The target is the cyclophane-containing peptide 2OG-Fe(II) oxygenase YhhC from Enterobacteriaceae.

Target sequence: EILFLKEYLLCDELKRFIENKFDVVLKNKVDIVAHKLISGDKIKIHNDFIEGQESHRILFHFNKNWKEENGGYFMIFSKDEPESLEKIIPPLHGSVQGFEISQNSHHAVSQVYDFERYTVIYSFYRKGNENI

Starting minibinder sequence: EFVVLTIVGRGEDGSIVKATVRAPVEDDDDGFFSFRLPFVEEDDDGDVFIVVRDGDNIYVFRFRFEDDKLVVDVDVERR

Backbone model:
Amino acid sequence: EILFLKEYLLCDELKRFIENKFDVVLKNKVDIVAHKLISGDKIKIHNDFIEGQESHRILFHFNKNWKEENGGYFMIFSKDEPESLEKIIPPLHGSVQGFEISQNSHHAVSQVYDFERYTVIYSFYRKGNENI
Amino acid sequence: EFVVLTIVGRGEDGSIVKATVRAPVEDDDDGFFSFRLPFVEEDDDGDVFIVVRDGDNIYVFRFRFEDDKLVVDVDVERR
Repeated sequence: EILFLKEYLLCDELKRFIENKFDVVLKNKVDIVAHKLISGDKIKIHNDFIEGQESHRILFHFNKNWKEENGGYFMIFSKDEPESLEKIIPPLHGSVQGFEISQNSHHAVSQVYDFERYTVIYSFYRKGNENI
Repeated sequence: EFVVLTIVGRGEDGSIVKATVRAPVEDDDDGFFSFRLPFVEEDDDGDVFIVVRDGDNIYVFRFRFEDDKLVVDVDVERR
């Protein structure tokens, strides 16, 4: 079942792009999940950081006919505070965002209205110095 | 600067079709980047798709979700 997600969007080139952009080496491990949010759903500010775990994430949005009133904006903050909003990105159909997961990678999703918001998430893991 | 992607679809006959696309990076700052998958809009009936030309073939990739599973179908048109 994890093989089904990997069959459609192959990650080798994405891994190389991340490695070059962030000057890191990634493990062979990649996790791919599909997320669905529906009317009333939202995600509060958080950073997802856990030492030794996911280090980089890519979001593929598949939201045909999305409109501004549907909400579900991807929001990036410089701090764990709503007032520190830096980016507000509509989840446009076919749009893709990639970012580093760190103690400072604060992000959220605004409330969704009258829509099914789909995102495919690729999670990558950097090699570290822990017992290697 | 470009991101390179390989997209795999399944035809009606079960065949596997791969297409490589290049997408220019749109936003690129510390810790963040963005780009767009190339699209051709279909009429109002349609599924989401990516259209890729490779020689005499046109590949139309349609993306849909079936219970939290991404499914990609491909139609091949010849010119």

All structures and outcomes here were computed, and none has been tested experimentally.

The first candidate put leucine in place of the binder's Lys18, isoleucine in place of Gly31 and valine in place of Arg36. These had, respectively, grazed target Leu10, made a backbone hydrogen bond with target Glu100 and rested against target Ser95. The change was expected to reduce affinity greatly. No reliable binding arrangement emerged, leaving no contacts to explain why.

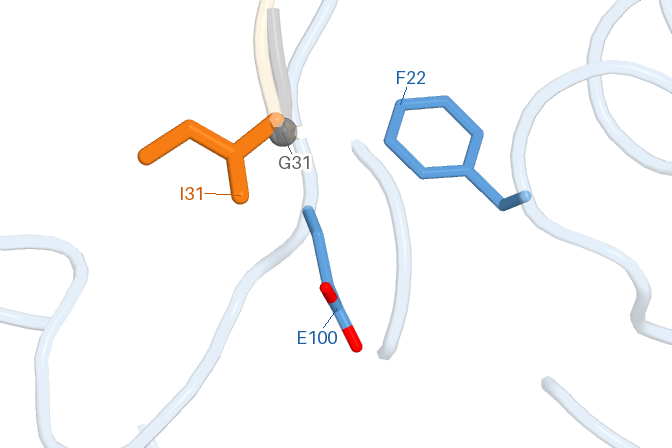
Isoleucine in place of Gly31 near target Phe22 and Glu100, with the old residue gray, the new orange and the target blue. Throughout, dashed lines are the polar contacts of just the one model drawn; the discussion ignores those that don't recur across predictions.

Next came methionine in place of Arg36, alanine in place of Leu37 and lysine in place of Glu42. Leu37 had nestled among target Phe60, Phe62, Gly94 and Val96, while Glu42 had brushed target Lys64. A large reduction in affinity was expected. Met36 and Lys42 both made contact, but Ala37 kept only the backbone bond to target Gly94, probably leaving a hydrophobic pocket unfilled.

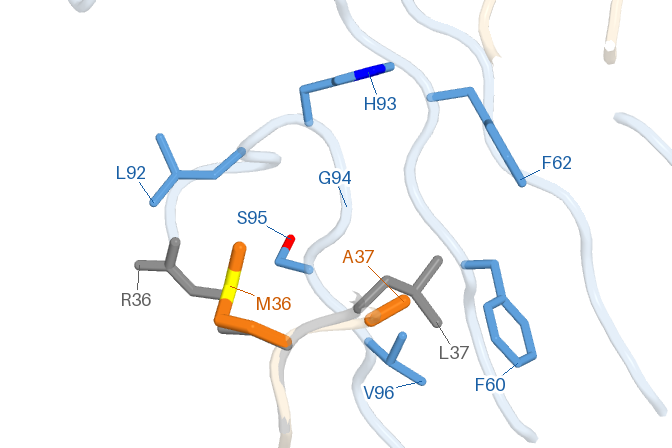
Alanine in place of Leu37 and methionine in place of Arg36, with target Phe60, Phe62, Gly94, Ser95 and Val96.

Tyrosine in place of Leu37 came with valine in place of both Glu1 and Leu70, which had touched target Phe17 and Val120, respectively. This too was expected to reduce affinity sharply. Tyr37 reached target Leu9 but lost Phe62, and Val70 shifted to target Leu5. The pocket may have accommodated a long, polar-tipped ring poorly.

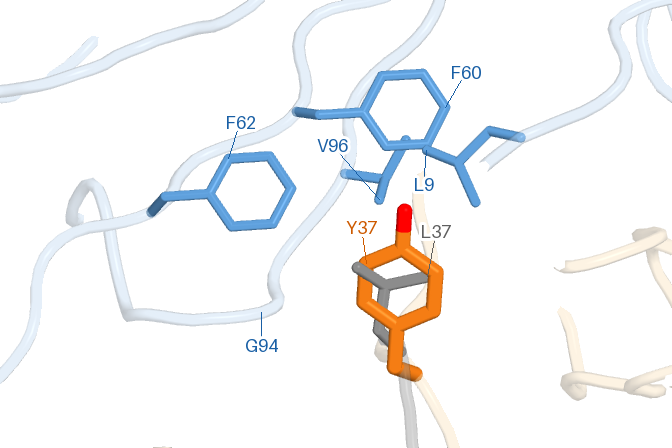
Tyrosine in place of Leu37, among target Leu9, Phe60, Phe62, Gly94 and Val96.

Binder Asp28 had formed a salt bridge with target Lys21. Arginine in its place, with tyrosine in place of both Arg36 and Glu42, was expected to reduce affinity. Tyr36 still met target Ser95 and Tyr42 found no stable partner. Arg28 hardly reached the lysine, and exchanging attraction for like charges plausibly contributed.

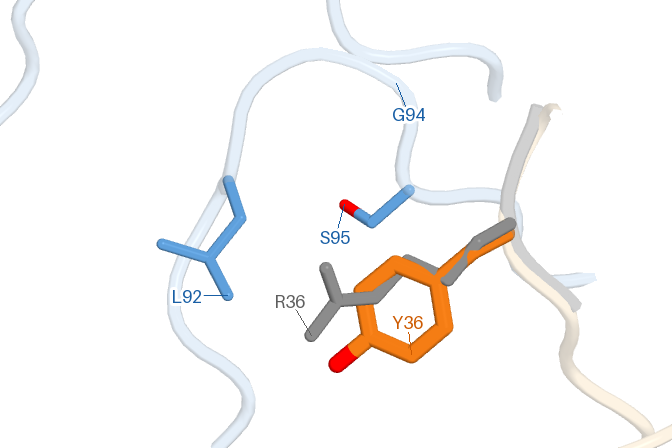
Tyrosine in place of Arg36, beside target Leu92, Gly94 and Ser95.

Another candidate had alanine in place of Val8, aspartate in place of Gly46 and valine in place of Lys69. Val8 had lain against target Glu7, Tyr8 and Leu10, bonding to the Tyr8 backbone; Gly46 had skimmed target Lys64, and Lys69 had no steady partner. Expected affinity was essentially unchanged, and the starting sequence remained the working design. Ala8 gave up most of its contact, possibly offset by Val69 meeting target Glu1 and Phe4.

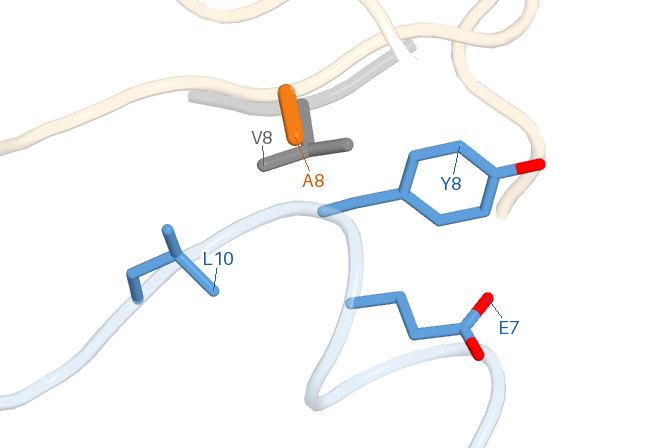
Alanine in place of Val8, with target Glu7, Tyr8 and Leu10.

Phenylalanine in place of Val3, a neighbor of target Phe17, was combined with tyrosine in place of Asp28 and threonine in place of Phe32. Phe32 had covered target Ile76, Lys87, Ile89 and Gln97. The trio was expected to reduce affinity substantially. The binder shifted, Phe3 spread its contacts, and Tyr28 moved to target Lys87 and Ile89. Thr32 touched only target Ile76 and Phe99, and was probably too small to replace the ring.

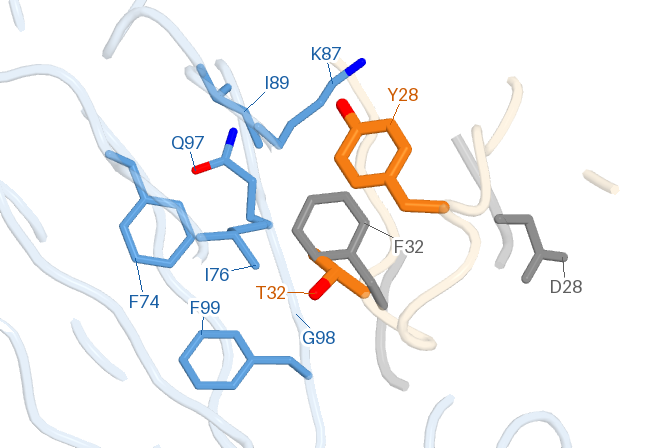
Threonine in place of Phe32 and tyrosine in place of Asp28, with target Ile76, Lys87, Ile89, Gln97 and Phe99.

Binder Thr6 had hydrogen-bonded to target Glu13 and the Leu10 backbone. Glutamine in its place was joined by arginine in place of Val25 and tryptophan in place of Ser34, which had touched target Phe17 and Gln97, respectively. Affinity was expected to fall steeply. Trp34 moved to target Ser95, and Gln6 met target Cys11 without either hydrogen bond. Neighboring contacts vanished too, suggesting that the binder's first strand had loosened.

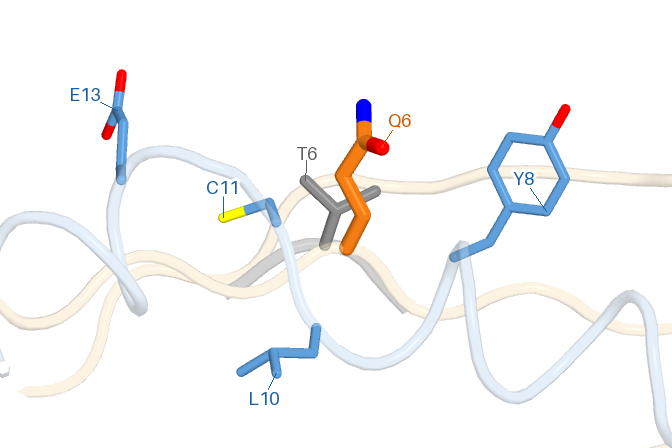
Glutamine in place of Thr6, near target Tyr8, Leu10, Cys11 and Glu13.

Then came threonine in place of Val4, phenylalanine in place of Ile7 and proline in place of Val48, whose respective target partners had been Glu13, Leu9 and His93. These substitutions were expected to enhance affinity, and all entered the working design. Each partner was retained, Pro48 added target Lys64, and nearby binder Gly46 and Phe39 gained contacts with target Lys64 and Phe62. Proline may have steadied this loop, though its contribution was not isolated.

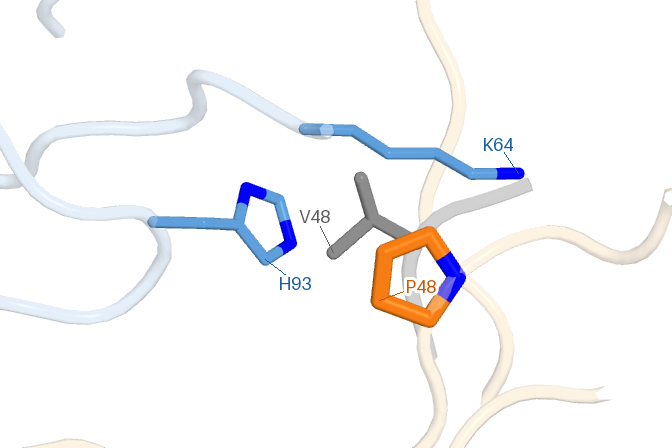
Proline in place of Val48, beside target Lys64 and His93.

Binder Phe39 now lay against target Phe62, His93 and Gly94. A candidate with aspartate in its place, valine in place of Pro48 and arginine in place of the noncontacting Glu77 was expected to reduce affinity. Asp39 made no lasting contact, and both Val48 and Gly46 were without target Lys64. A small charged group probably suited that aromatic surface poorly.

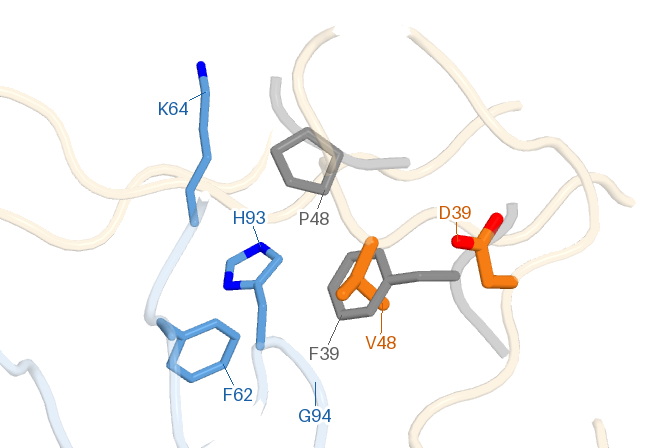
Valine in place of Pro48 and aspartate in place of Phe39, with target Phe62, Lys64, His93 and Gly94.

Glutamate in place of Phe39 accompanied phenylalanine in place of Leu5 and alanine in place of Val72. Leu5 had touched target Leu9 and Leu14, and Val72 target Tyr8. The expectation was reduced affinity. Glu39 disengaged, while Phe5 and Ala72 made only glancing contacts, so lost hydrophobic packing at any of these positions could have been responsible.

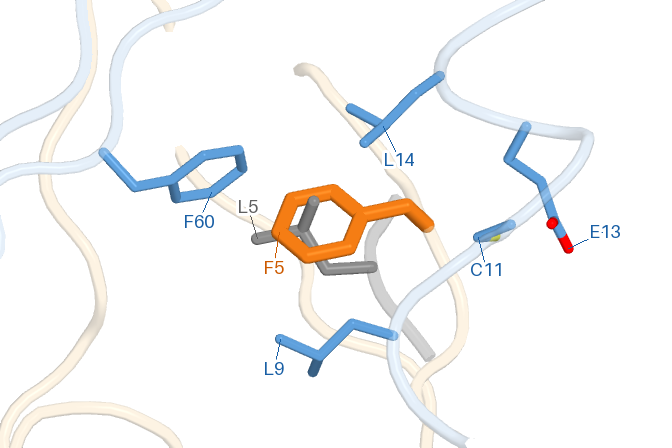
Phenylalanine in place of Leu5, near target Leu9, Glu13 and Leu14.

The following candidate carried tyrosine in place of both Phe7 and Phe63, partners of target Leu9 and Phe62, respectively, and valine in place of Phe35, which had packed and backbone-bonded against target Val96. It was expected to reduce affinity severely. Val35 and Tyr63 kept their partners, but Tyr7 lost its own, and binder Leu37 withdrew from target Phe60 and Phe62. The substitutions may have disturbed the packing around that leucine.

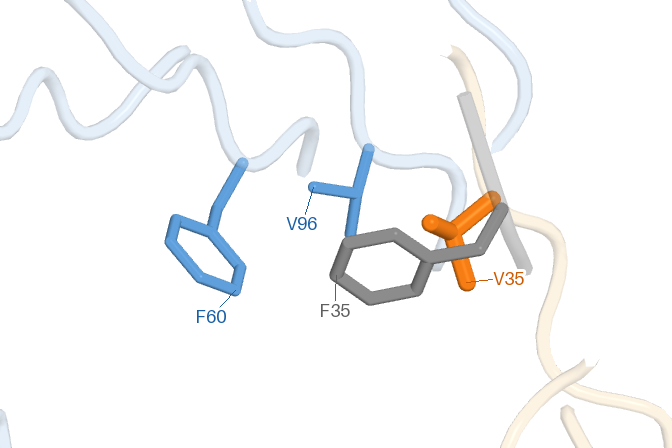
Valine in place of Phe35, with target Phe60 and Val96.

Alanine in place of Gly31, the backbone partner of target Glu100, was tried with serine in place of Phe39 and valine in place of Pro48. Together they were expected to reduce affinity. Ala31 preserved its bond, whereas Ser39 lost contact and Val48 traded target Lys64 for Phe62. Even an uncharged polar residue seemed a poor replacement for the ring at 39.

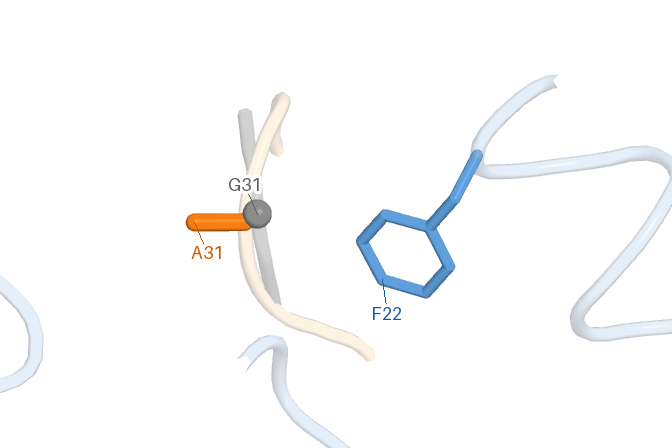
Alanine in place of Gly31, near target Phe22.

Isoleucine in place of Gly31 returned, now with valine in place of Thr4, beside target Glu13, and phenylalanine in place of the pocket residue Leu37. A reduction in affinity was expected. Ile31 kept its backbone bond, so it had probably not caused the first candidate's collapse alone. Phe37 lost target Val96, hinting that shape mattered as well as hydrophobicity.

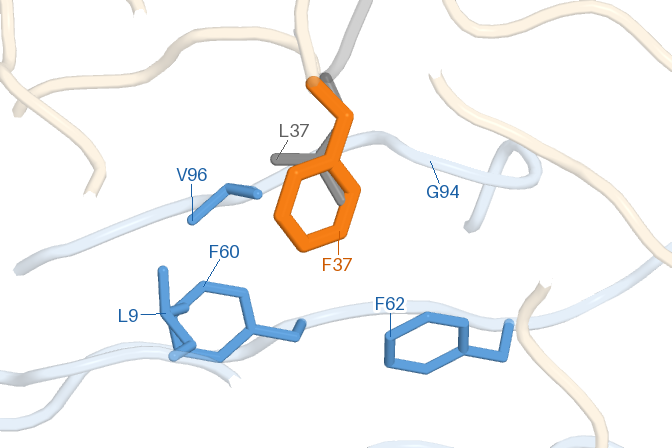
Phenylalanine in place of Leu37, among target Leu9, Phe60, Phe62, Gly94 and Val96.

Lysine in place of Val8 came with tryptophan in place of Val25 and threonine in place of Leu70. The old residues had touched target Tyr8 and Leu10, Phe17, and Leu5 and Phe62, respectively. Affinity was expected to drop markedly. Lys8 lost target Leu10, Trp25 added target Lys21, and Thr70 lost target Phe62. Since alanine had been tolerated at 8, the new charge or the other substitutions seemed likelier causes than losing valine.

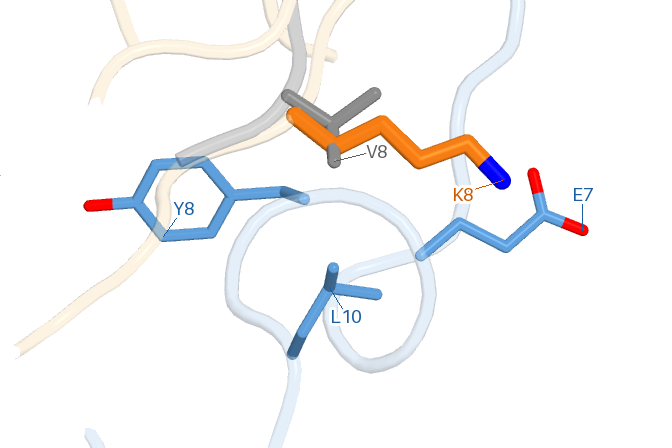
Lysine in place of Val8, with target Glu7, Tyr8 and Leu10.

Binder Phe33 had sat among target Phe17, Lys21, Phe22, Ile58 and Gly98. Leucine in its place was combined with methionine in place of Phe32 and leucine in place of Lys69, then touching target Ile2. This was expected to reduce affinity greatly. Leu33 retained only target Phe17 and Gly98, Met32 lost target Lys87, and binder Gly31 lost its backbone bond. Aliphatic side chains apparently could not fill the space the paired rings had occupied.

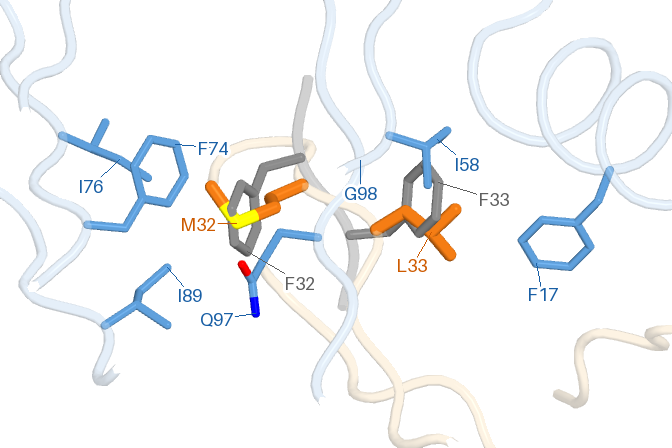
Leucine in place of Phe33 and methionine in place of Phe32, with target Phe17, Ile58, Ile76, Ile89, Gln97 and Gly98.

Methionine in place of Glu42, now without a steady partner, joined valine in place of Lys69 and serine in place of Val72, contacts of target Ile2 and Tyr8. The set was expected to reduce affinity. Val69 and Ser72 disengaged. Met42 reached target Lys64 and His93, but binder Phe39 lost its contacts, so a loop rearrangement may have cost more than it gained.

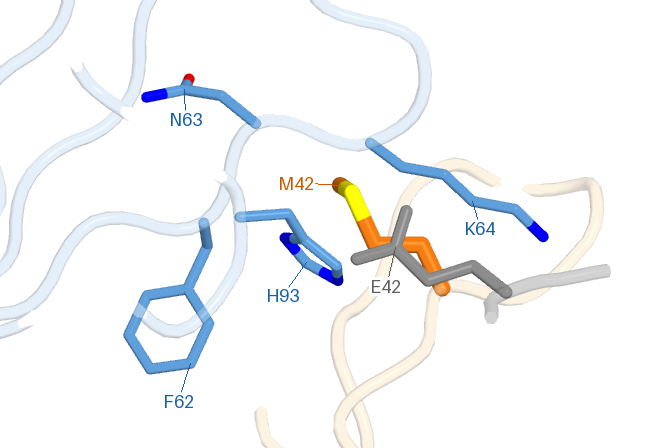
Methionine in place of Glu42, with the old binder overlaid on the new pose, near target Phe62, Lys64 and His93.

Binder Asp68 had made a salt bridge with target Lys36 and a hydrogen bond with target Tyr118. Phenylalanine in its place, threonine in place of Phe35 and tryptophan in place of Phe63 were expected to reduce affinity considerably. Thr35 and Trp63 stayed on target Val96 and Phe62, respectively, but Phe68 touched nothing steadily. Losing those polar bonds was one plausible cost, and altered packing another.

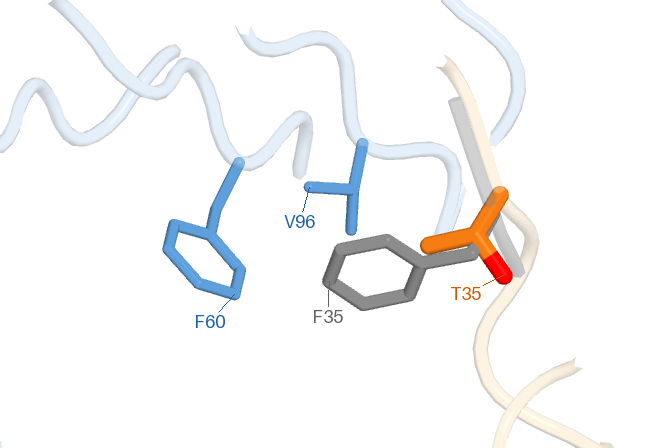
Threonine in place of Phe35, with target Phe60 and Val96.

Tryptophan in place of Phe32, on the patch around target Ile76, came with threonine in place of Phe39 and isoleucine in place of Lys69. Expected affinity fell heavily. Thr39 and Ile69 lost contact, and Trp32 left target Lys87, Ile89 and Gln97 for Phe74, Phe99, Ser105 and His107. The larger ring apparently did not fit the original site.

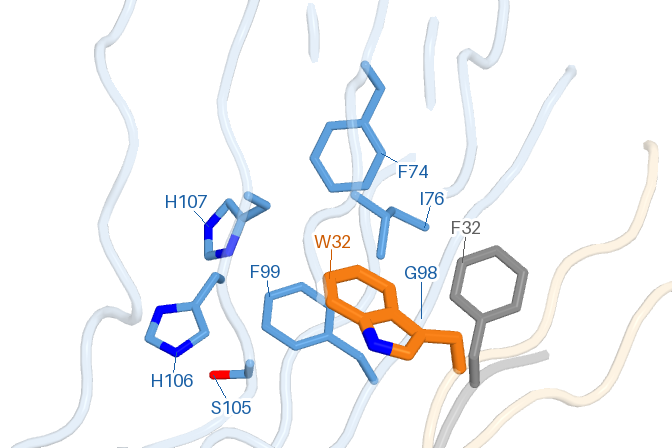
Tryptophan in place of Phe32, near target Phe74, Ile76, Phe99, Ser105 and His107.

Alanine in place of Asp27, which had formed a salt bridge with target Lys87, was tried with leucine in place of Val21 and aspartate in place of Glu41, neither a steady contact. The candidate was expected to enhance affinity and became the working design. None of the new residues engaged the target consistently, so contacts did not explain the gain. Binder Asp29 still paired with target Lys87, perhaps making Asp27 dispensable.

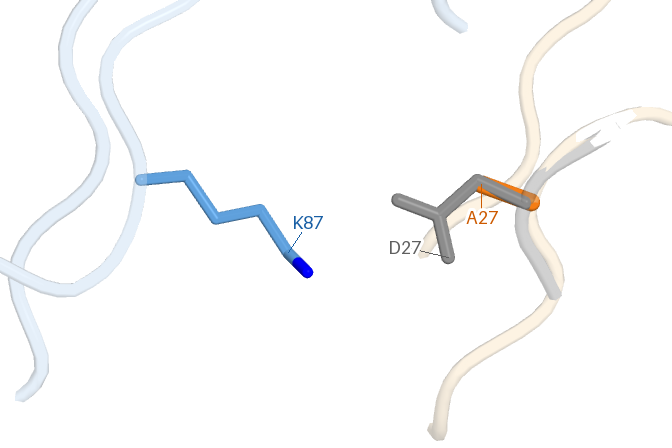
Alanine in place of Asp27, near target Lys87.

That candidate was the best overall, carrying Thr4, Phe7, Leu21, Ala27, Asp41 and Pro48. Its interface was confidently modelled, and its expected affinity was greatly enhanced over the start.

Final sequence: EFVTLTFVGRGEDGSIVKATLRAPVEADDDGFFSFRLPFVDEDDDGDPFIVVRDGDNIYVFRFRFEDDKLVVDVDVERR

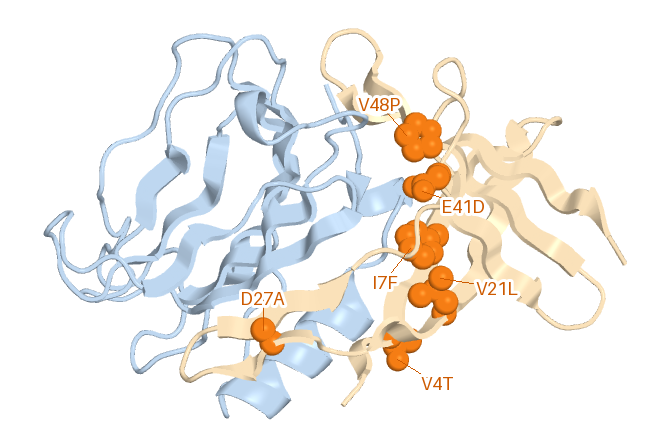
The final complex, with the target pale blue, the binder pale orange and side chains differing from the start as orange spheres.

Because substitutions came in groups, the lessons for single positions remained inferences. The predictions favored a binder whose backbone paired with target Gly94, Val96, Gly98 and Glu100 through positions 37, 35, 33 and 31, and with target Tyr8 and Leu10 through Val8 and Thr6. Along this framework they favored phenylalanine at 32 against target Ile76 and Ile89, at 33 against target Phe17 and Phe22, and at 35, 39 and 63 around target Phe60 and Phe62, with leucine at 37 filling the pocket there. Around the edges, they favored aspartates at 28, 29 and 68 facing target Lys21, Lys87 and Lys36, and proline at 48 beside target Lys64 and His93. They disfavored shrinking or enlarging residues 32 and 37, removing the rings at 33 and 35, making 39 polar, and placing a positive charge opposite target Lys21.